A Helical Minibinder Against the Nuclease RuvC

The starting design was a 63-residue helical minibinder that lay with its first and third helices against the crossover junction endodeoxyribonuclease RuvC from the Parcubacteria group. All structures and binding effects described here were predicted by models, and experiments might show otherwise.

Target sequence: MRILGIDPGIAIVGWGLVEVSGRTLRCIDYGTIKTSKESLKDERLKTIAFSLNLLLEKMKPDVIAVEQLFFAKNRKTAITVAEARGVILATSSGWGELTEITPLQVKQFIAFSGRANKLKVGQMVQKILKLKEMPRPDDAADALAIASCVAFYRNKIRL

Starting binder sequence: QQEELEKIAARFKYWFMLTYAEDNPEDERMQRYLSEAKEALENGGSYEELREIAEEFLEHLDQ

The predicted pose of the binder on its target:
């Protein structure tokens, strides 16, 4: 079974695809969708929808996991990310099981000690997926963490 | 709901230890951590106990 994790954003959308087989969790691929700050908001959202649809057609995930918003210091930034997230949810609808997960839930799964400060998400994702190098950029690492976390939160891993 | 999230997080930590131990059967110290975690789960041990075992496991893995 394939789980696509998505880290919403307007400038950068992270995505990561993992495969679950029994209790095995494997990274298939990861990356980002980038949009230009010089483009109008509607054009940026359209780019996200178009690029994500191409990814969905290529990957055909069984589960699509989208991270919920975390309230940032700047409310205008939060609104812009919410708009991008709405496009991501609408575009993903009908491709597989669409599910959501909170940033806190991802942190709790990734941080063994409950002290997220000890390890960066990318370092822990590298250990979980047994990657040769820490995944980059951070947005893609976050998306892989989302996908991995959903494997447990939605009981996809057999123990 | 927080208790449910802690249970799921504990299952993840146990999974991480289990899969590492399967890939590294010669690592006797890590096999002991796995045995402690299995015993805690079978005897109805607390999620805090499992977290503490997993914390020690991770610290030794980083050394």
């Amino acid at each position: 079974m394939r789980i696509l994790g998505i880290d919403p954003g307007i400038a950068i959308v992270g995505w990561g695809l993992v495969e679950v087989s029994g209790r095995t969790l494997r990274c298939i691929d990861y990356g980002t969708i980038k949009t230009s700050k010089e483009s109008l908001k509607d054009e940026r959202l359209k780019t996200i929808a178009f690029s994500l649809n191409l990814l969905l057609e290529k990957m055909k995930p069984d589960v699509i996991a989208v991270e919920q918003l975390f309230f940032a210091k700047n409310r205008k930034t939060a609104i812009t990310v919410a708009e991008a997230r709405g496009v991501i949810l609408a575009t993903s609808s009908g491709w597989g099981e669409l599910t959501e997960i909170t940033p806190l839930q991802v942190k709790q799964f990734i941080a063994f000690s409950g002290r997220a400060n000890k390890l960066k998400v990318g370092q822990m994702v590298q250990k979980i997926l047994k990657l040769k190098e820490m995944p980059r950029p951070d947005d893609a690492a976050d998306a892989l963490a989302i996908a991995s976390c959903v494997a447990f939160y939605r009981n996809k891993i057999r123990l | 709901q927080q208790e449910e999230l802690e249970k799921i997080a504990a299952r993840f930590k146990y999974w991480f230890m289990l899969t590492y131990a399967e890939d590294n059967p010669e690592d006797e110290r890590m096999q002991r951590y796995l045995s402690e975690a299995k015993e805690a789960l079978e005897n109805g041990g607390s999620y805090e106990e499992l977290r503490e075992i997993a914390e020690e496991f991770l610290e030794h893995l980083d050394q």

On the binder's first helix, Phe12, Trp15 and Phe16 covered a largely hydrophobic target surface that included Leu25, Phe109, Phe112, Ile128 and Phe152. The third helix met the target around Phe112, Ser113 and Leu119. The binder's Glu22, Asp23 and Asp62 formed salt bridges with the target's Arg23, Lys130 and Lys127, respectively. Each variant was made from the working design, the best binder up to that point.

The first variant, with E22I, A54E and E55N, looked like a large downgrade in predicted binding. It could not be placed reliably on the target. Isoleucine could not keep Glu22's salt bridge to the target's Arg23, and glutamate put a charge where Ala54 had touched the target's Phe112. Either might have been costly, as might shortening Glu55 beside the target's Ser113.

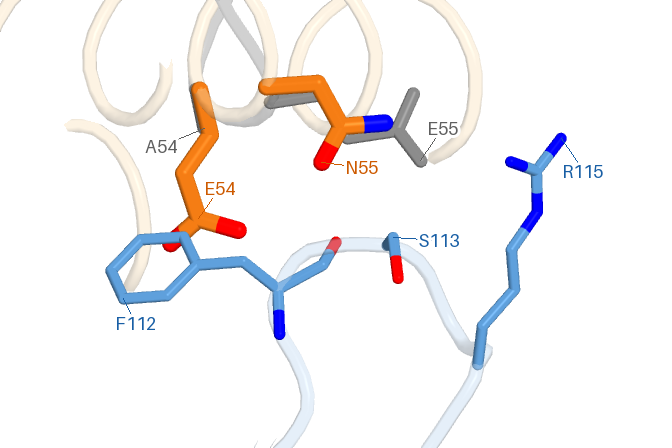
E55N and A54E, laid onto the earlier pose near the target's Phe112, Ser113 and Arg115, with old side chains gray, new ones orange and target residues blue. In every panel, a dashed line is a polar contact in that particular model; some don't hold up in repeat predictions, and the text doesn't count them.

Carrying I8Y, R11Y and E22Y, the binder was probably weaker than the working design. Its position became uncertain. Ile8 had rested against the target's Phe152 and Tyr153, and Arg11 against its Leu159. The bulky rings may have fitted poorly, and the bridge from Glu22 was again forfeited.

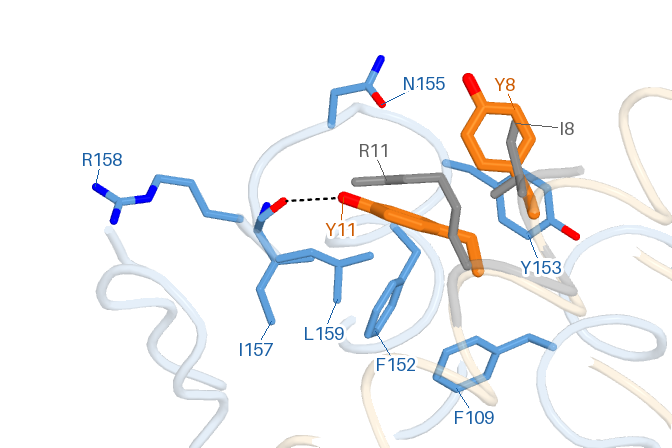
R11Y and I8Y near the target's Phe152, Tyr153 and Leu159.

The variant with F12Y and L58Y was predicted to be neither stronger nor weaker. Tyr12 kept phenylalanine's contacts with the target's Phe109, Ile128 and Phe152 and added Phe112. Tyr58 reached beyond the target's Phe112 and Leu119 to Met124 and Lys127, while the binder's Glu55 gained a hydrogen bond to the backbone of target Gly114. The rings were accommodated, but the extra contacts brought no evident benefit, and neither change was kept.

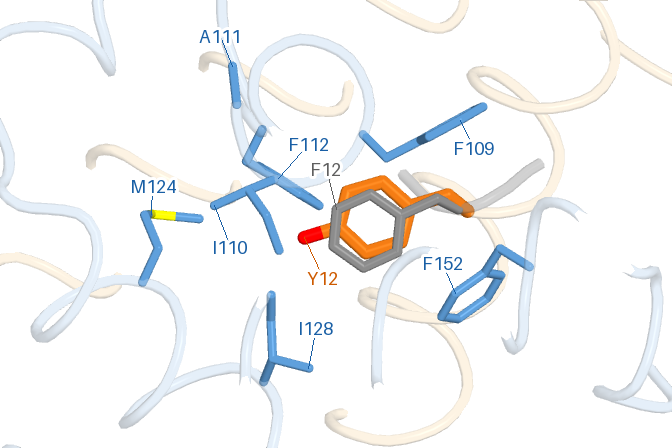
F12Y among the target's Phe109, Phe112, Ile128 and Phe152.

The complex bearing F12Y, Y14S and E59D was likely much looser. No dependable binding arrangement emerged. Tyr12 had just been tolerated in other company, Tyr14 had only grazed the target's Leu159, and Glu59 had no steady partner, so the contacts did not explain the loss. Serine and aspartate both favor helices poorly, which may have mattered.

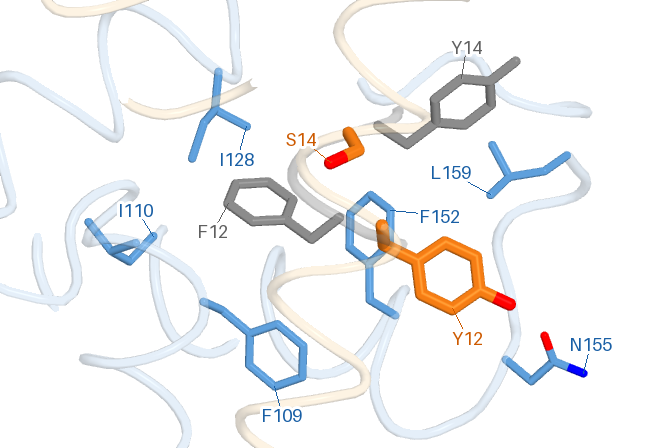
F12Y and Y14S, laid onto the earlier pose near the target's Phe109, Phe152 and Leu159.

Introduced together, F16M, E22G and R51L severely compromised the predicted affinity. The binder had no well-defined placement. Phe16 had spanned the target's Phe112, Met124, Lys127 and Ile128, a surface that flexible methionine might fill less well. Glycine removed Glu22's charge and could have loosened the helix, whereas Arg51 had hardly met the target.

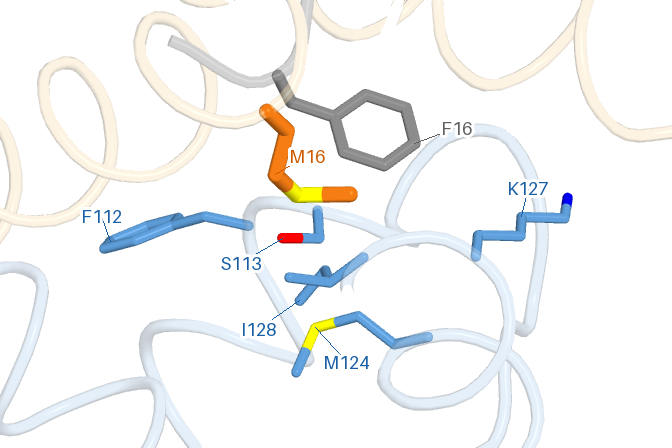
F16M beside the target's Phe112, Met124, Lys127 and Ile128.

Against the working design, I8S, F12H and K13I likely lost heavily on binding. The model left the docking unresolved. Serine and histidine brought polar groups to two positions facing the target's Phe152, plausibly weakening the hydrophobic contact. Isoleucine also lacked the amine with which Lys13 could hydrogen-bond to the backbone of target Phe112.

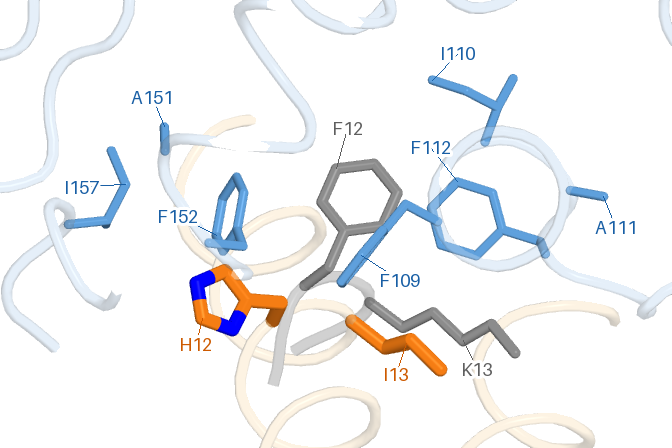
F12H and K13I, laid onto the earlier pose near the target's Phe109, Phe112 and Phe152.

In the computed comparison, F12I, K13M and D23W looked like a large downgrade. Again no trustworthy complex was obtained. Branched isoleucine probably could not reproduce the broad face of Phe12, methionine gave up Lys13's hydrogen bond, and tryptophan could not replace Asp23's salt bridge to the target's Lys130.

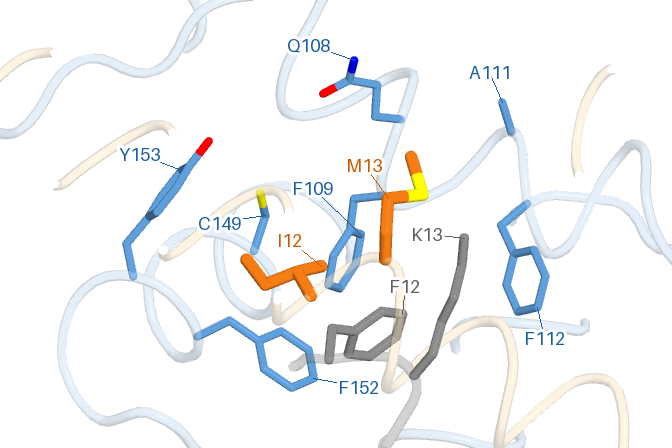
F12I and K13M near the target's Phe109, Phe112 and Phe152.

With I8M and E59K, the binder probably held the target about as well as before. Met8 retained contact with the target's Tyr153 but lost Phe152, and position 59 remained without a steady partner despite its reversed charge. Position 8 thus seemed to accept another aliphatic side chain. The working design was left unchanged.

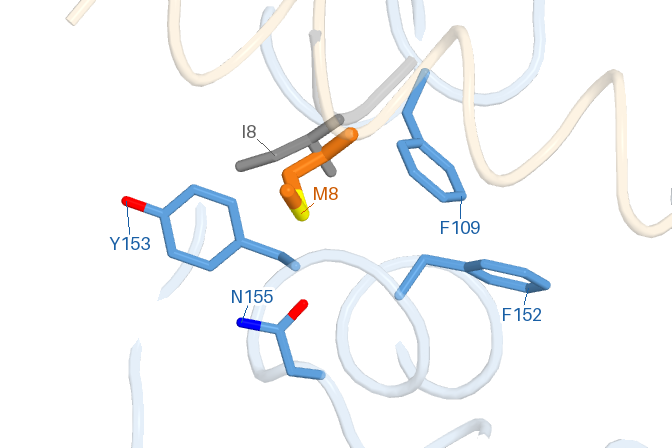
I8M near the target's Phe109, Phe152 and Tyr153.

The variant with I8A and W15R was predicted to be the weaker binder. Its orientation on the target was unclear. Trp15 had touched the target's Leu25, Ile128, Phe152, Ile157 and Leu159 while hydrogen-bonding to the backbone of its Arg23. Charged arginine seemed a poor match for that nonpolar site, and alanine offered less surface than Ile8.

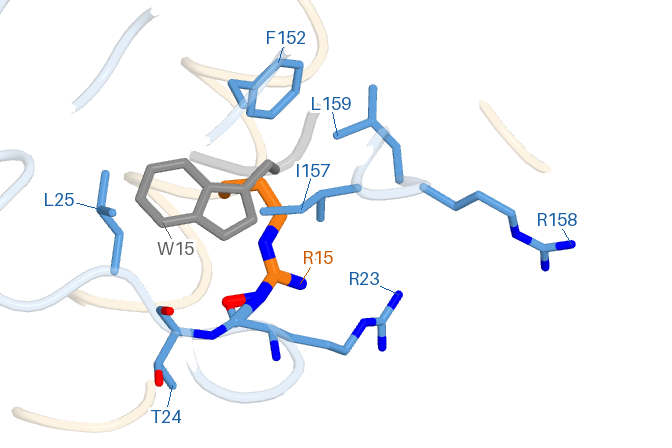
W15R among the target's Arg23, Leu25, Phe152, Ile157 and Leu159.

The complex bearing L18F and D62G was likely looser. It yielded no reliable geometry. Leu18 had lain against the target's Arg23, where a rigid ring may have fitted less easily, and glycine abolished the salt bridge from Asp62 to the target's Lys127. The two effects could not be separated.

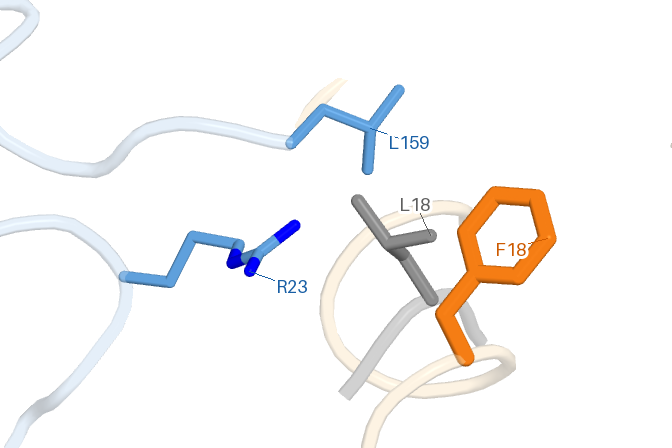
L18F near the target's Arg23 and Leu159.

Introduced together, Y47R and R51A greatly improved the predicted affinity. Neither new residue touched the target steadily, although Arg51 had brushed its Phe112 and Ser113. The visible gain lay elsewhere: the binder's Tyr20 now met the target's Lys127 and Lys130 and hydrogen-bonded to the Lys127 backbone. Removing a long side chain may have let the binder settle differently, though neither change was tested alone. This variant became the working design.

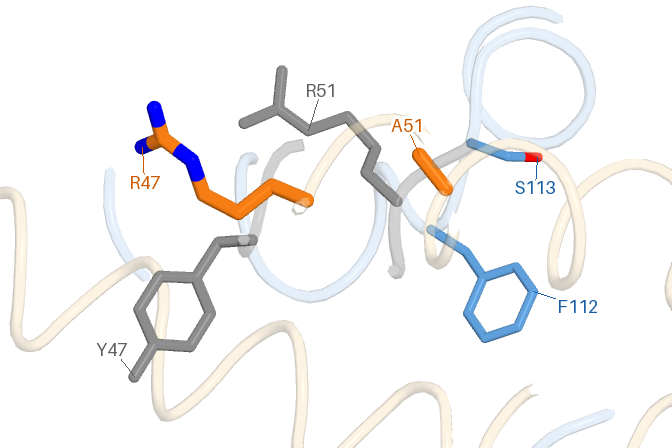
R51A and Y47R near the target's Phe112 and Ser113.

Against this new working design, Q1S, W15R and R29M likely lost by a wide margin. The binder could not be positioned with any assurance. Since Gln1 and Arg29 had made no steady target contact, suspicion fell mainly on the loss of Trp15 from its hydrophobic site.

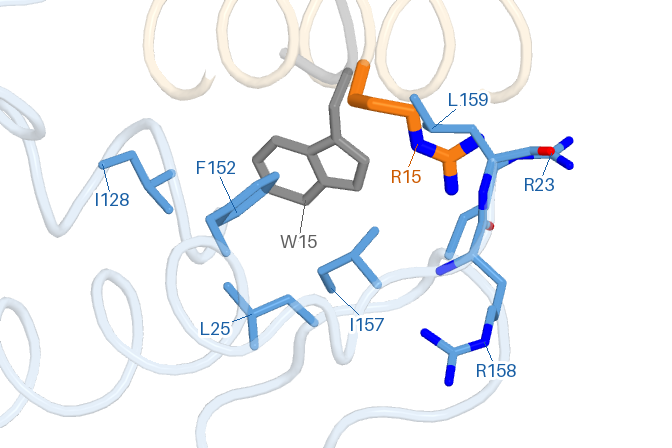
W15R, laid onto the earlier pose near the target's Leu25, Ile128 and Phe152.

When modelled, E22I with L58F looked like a major step down in binding. The arrangement of the complex was uncertain. Leu58 had by then been touching the target's Phe112, Arg115, Ala116 and Lys127. A ring there had been tolerated earlier, so the broken bridge from Glu22 to the target's Arg23 seemed the likelier cause, although the shifted surroundings might also have disfavored phenylalanine.

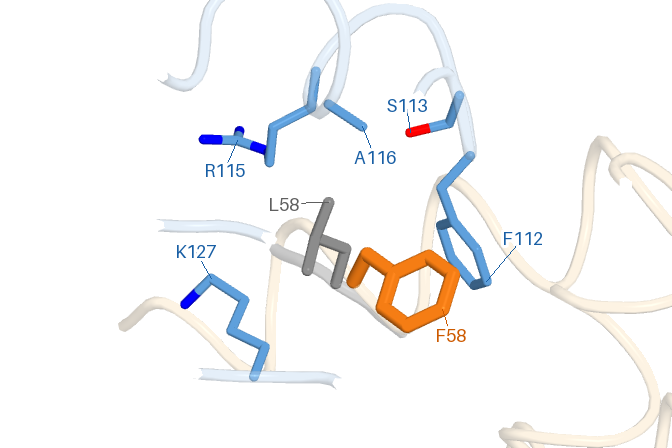
L58F, laid onto the earlier pose near the target's Phe112, Arg115, Ala116 and Lys127.

Carrying L5S and E55R, the binder was probably weaker. Ser5 exchanged leucine's nonpolar contact with the target's Tyr153 for a hydrogen bond. Arg55 still touched the target's Ser113 but lost glutamate's hydrogen bonds to that residue and to the backbone of Arg115, whose positive charge may have repelled it. The binder's Leu58 gained contact with target Leu119, but Tyr20 lost its hold on the target.

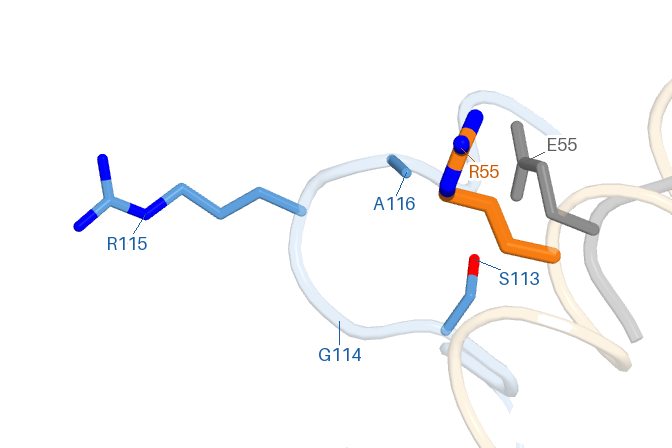
E55R near the target's Ser113, Arg115 and Ala116.

The variant with L5F, K13I and E55L was predicted to be the stronger binder. Position 5 moved from the target's Tyr153 to its Gln108 and Phe109, and Ile13 stayed against its Phe112. Leu55 gave up glutamate's hydrogen bonds and lay on the target's Ala116 and Asn117. The binder's Arg47 gained a hydrogen bond to the backbone of target Phe112, and Leu58 added contacts with target Leu119 and Met124. Broader nonpolar contact plausibly explained the gain, and K13I's presence suggested that it had not by itself spoiled the earlier variant containing it. All three changes were carried forward.

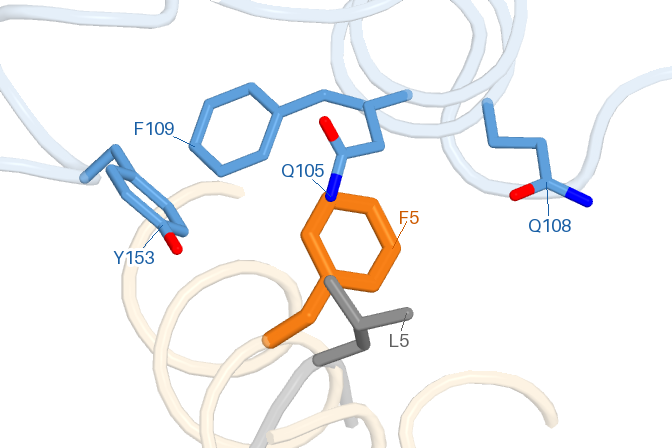
L5F near the target's Gln105, Gln108, Phe109 and Tyr153.

The complex bearing W15R and A54G was likely far looser than that of the working design. No convincing placement was found. Arginine again displaced tryptophan from its nonpolar site, while glycine removed the methyl group touching the target's Phe112 and may have destabilized the third helix.

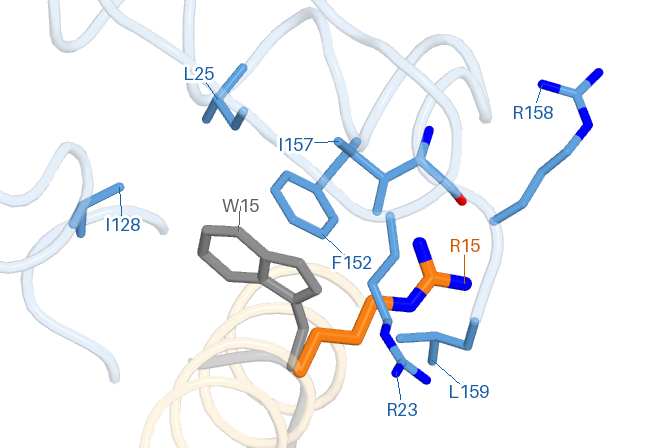
W15R, laid onto the earlier pose among the target's Leu25, Phe152, Ile157 and Leu159.

The best design overall therefore carried L5F, K13I, Y47R, R51A and E55L. It was predicted to bind far better than the starting design, and its interface was modelled with confidence.

Final binder sequence: QQEEFEKIAARFIYWFMLTYAEDNPEDERMQRYLSEAKEALENGGSREELAEIALEFLEHLDQ

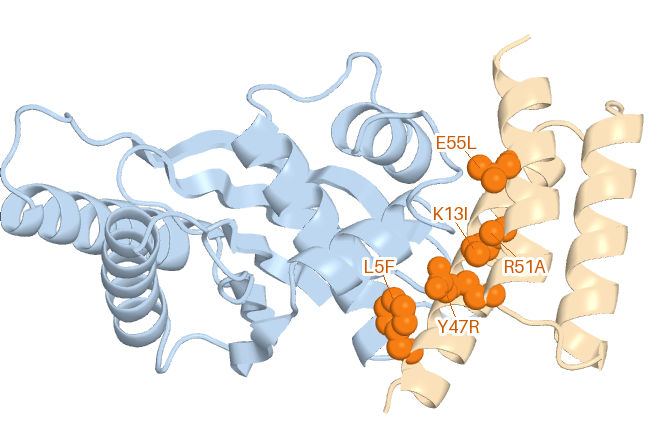
The final complex, with the target pale blue, the binder pale orange and the side chains that differ from the start as orange spheres.

For this target, the predictions favored an aromatic center of Phe12, Trp15 and Phe16 on the binder, covering the target's Phe109, Phe112, Ile128 and Phe152. Around it they favored nonpolar residues at binder positions 5, 8, 13, 55 and 58, and alanines at 51 and 54 against the target's Phe112. At the rim, the preferred design paired Glu22, Asp23 and Asp62 with the target's Arg23, Lys130 and Lys127, and used Tyr20 and Arg47 to hydrogen-bond to the target's backbone. The predictions disfavored variants with arginine at 15, histidine or isoleucine at 12, new glycines in the helices, or no acid at 22. Because changes always came in groups, these preferences remained inferences, best supported for Trp15 and Glu22, whose replacement repeatedly accompanied weaker predicted binding.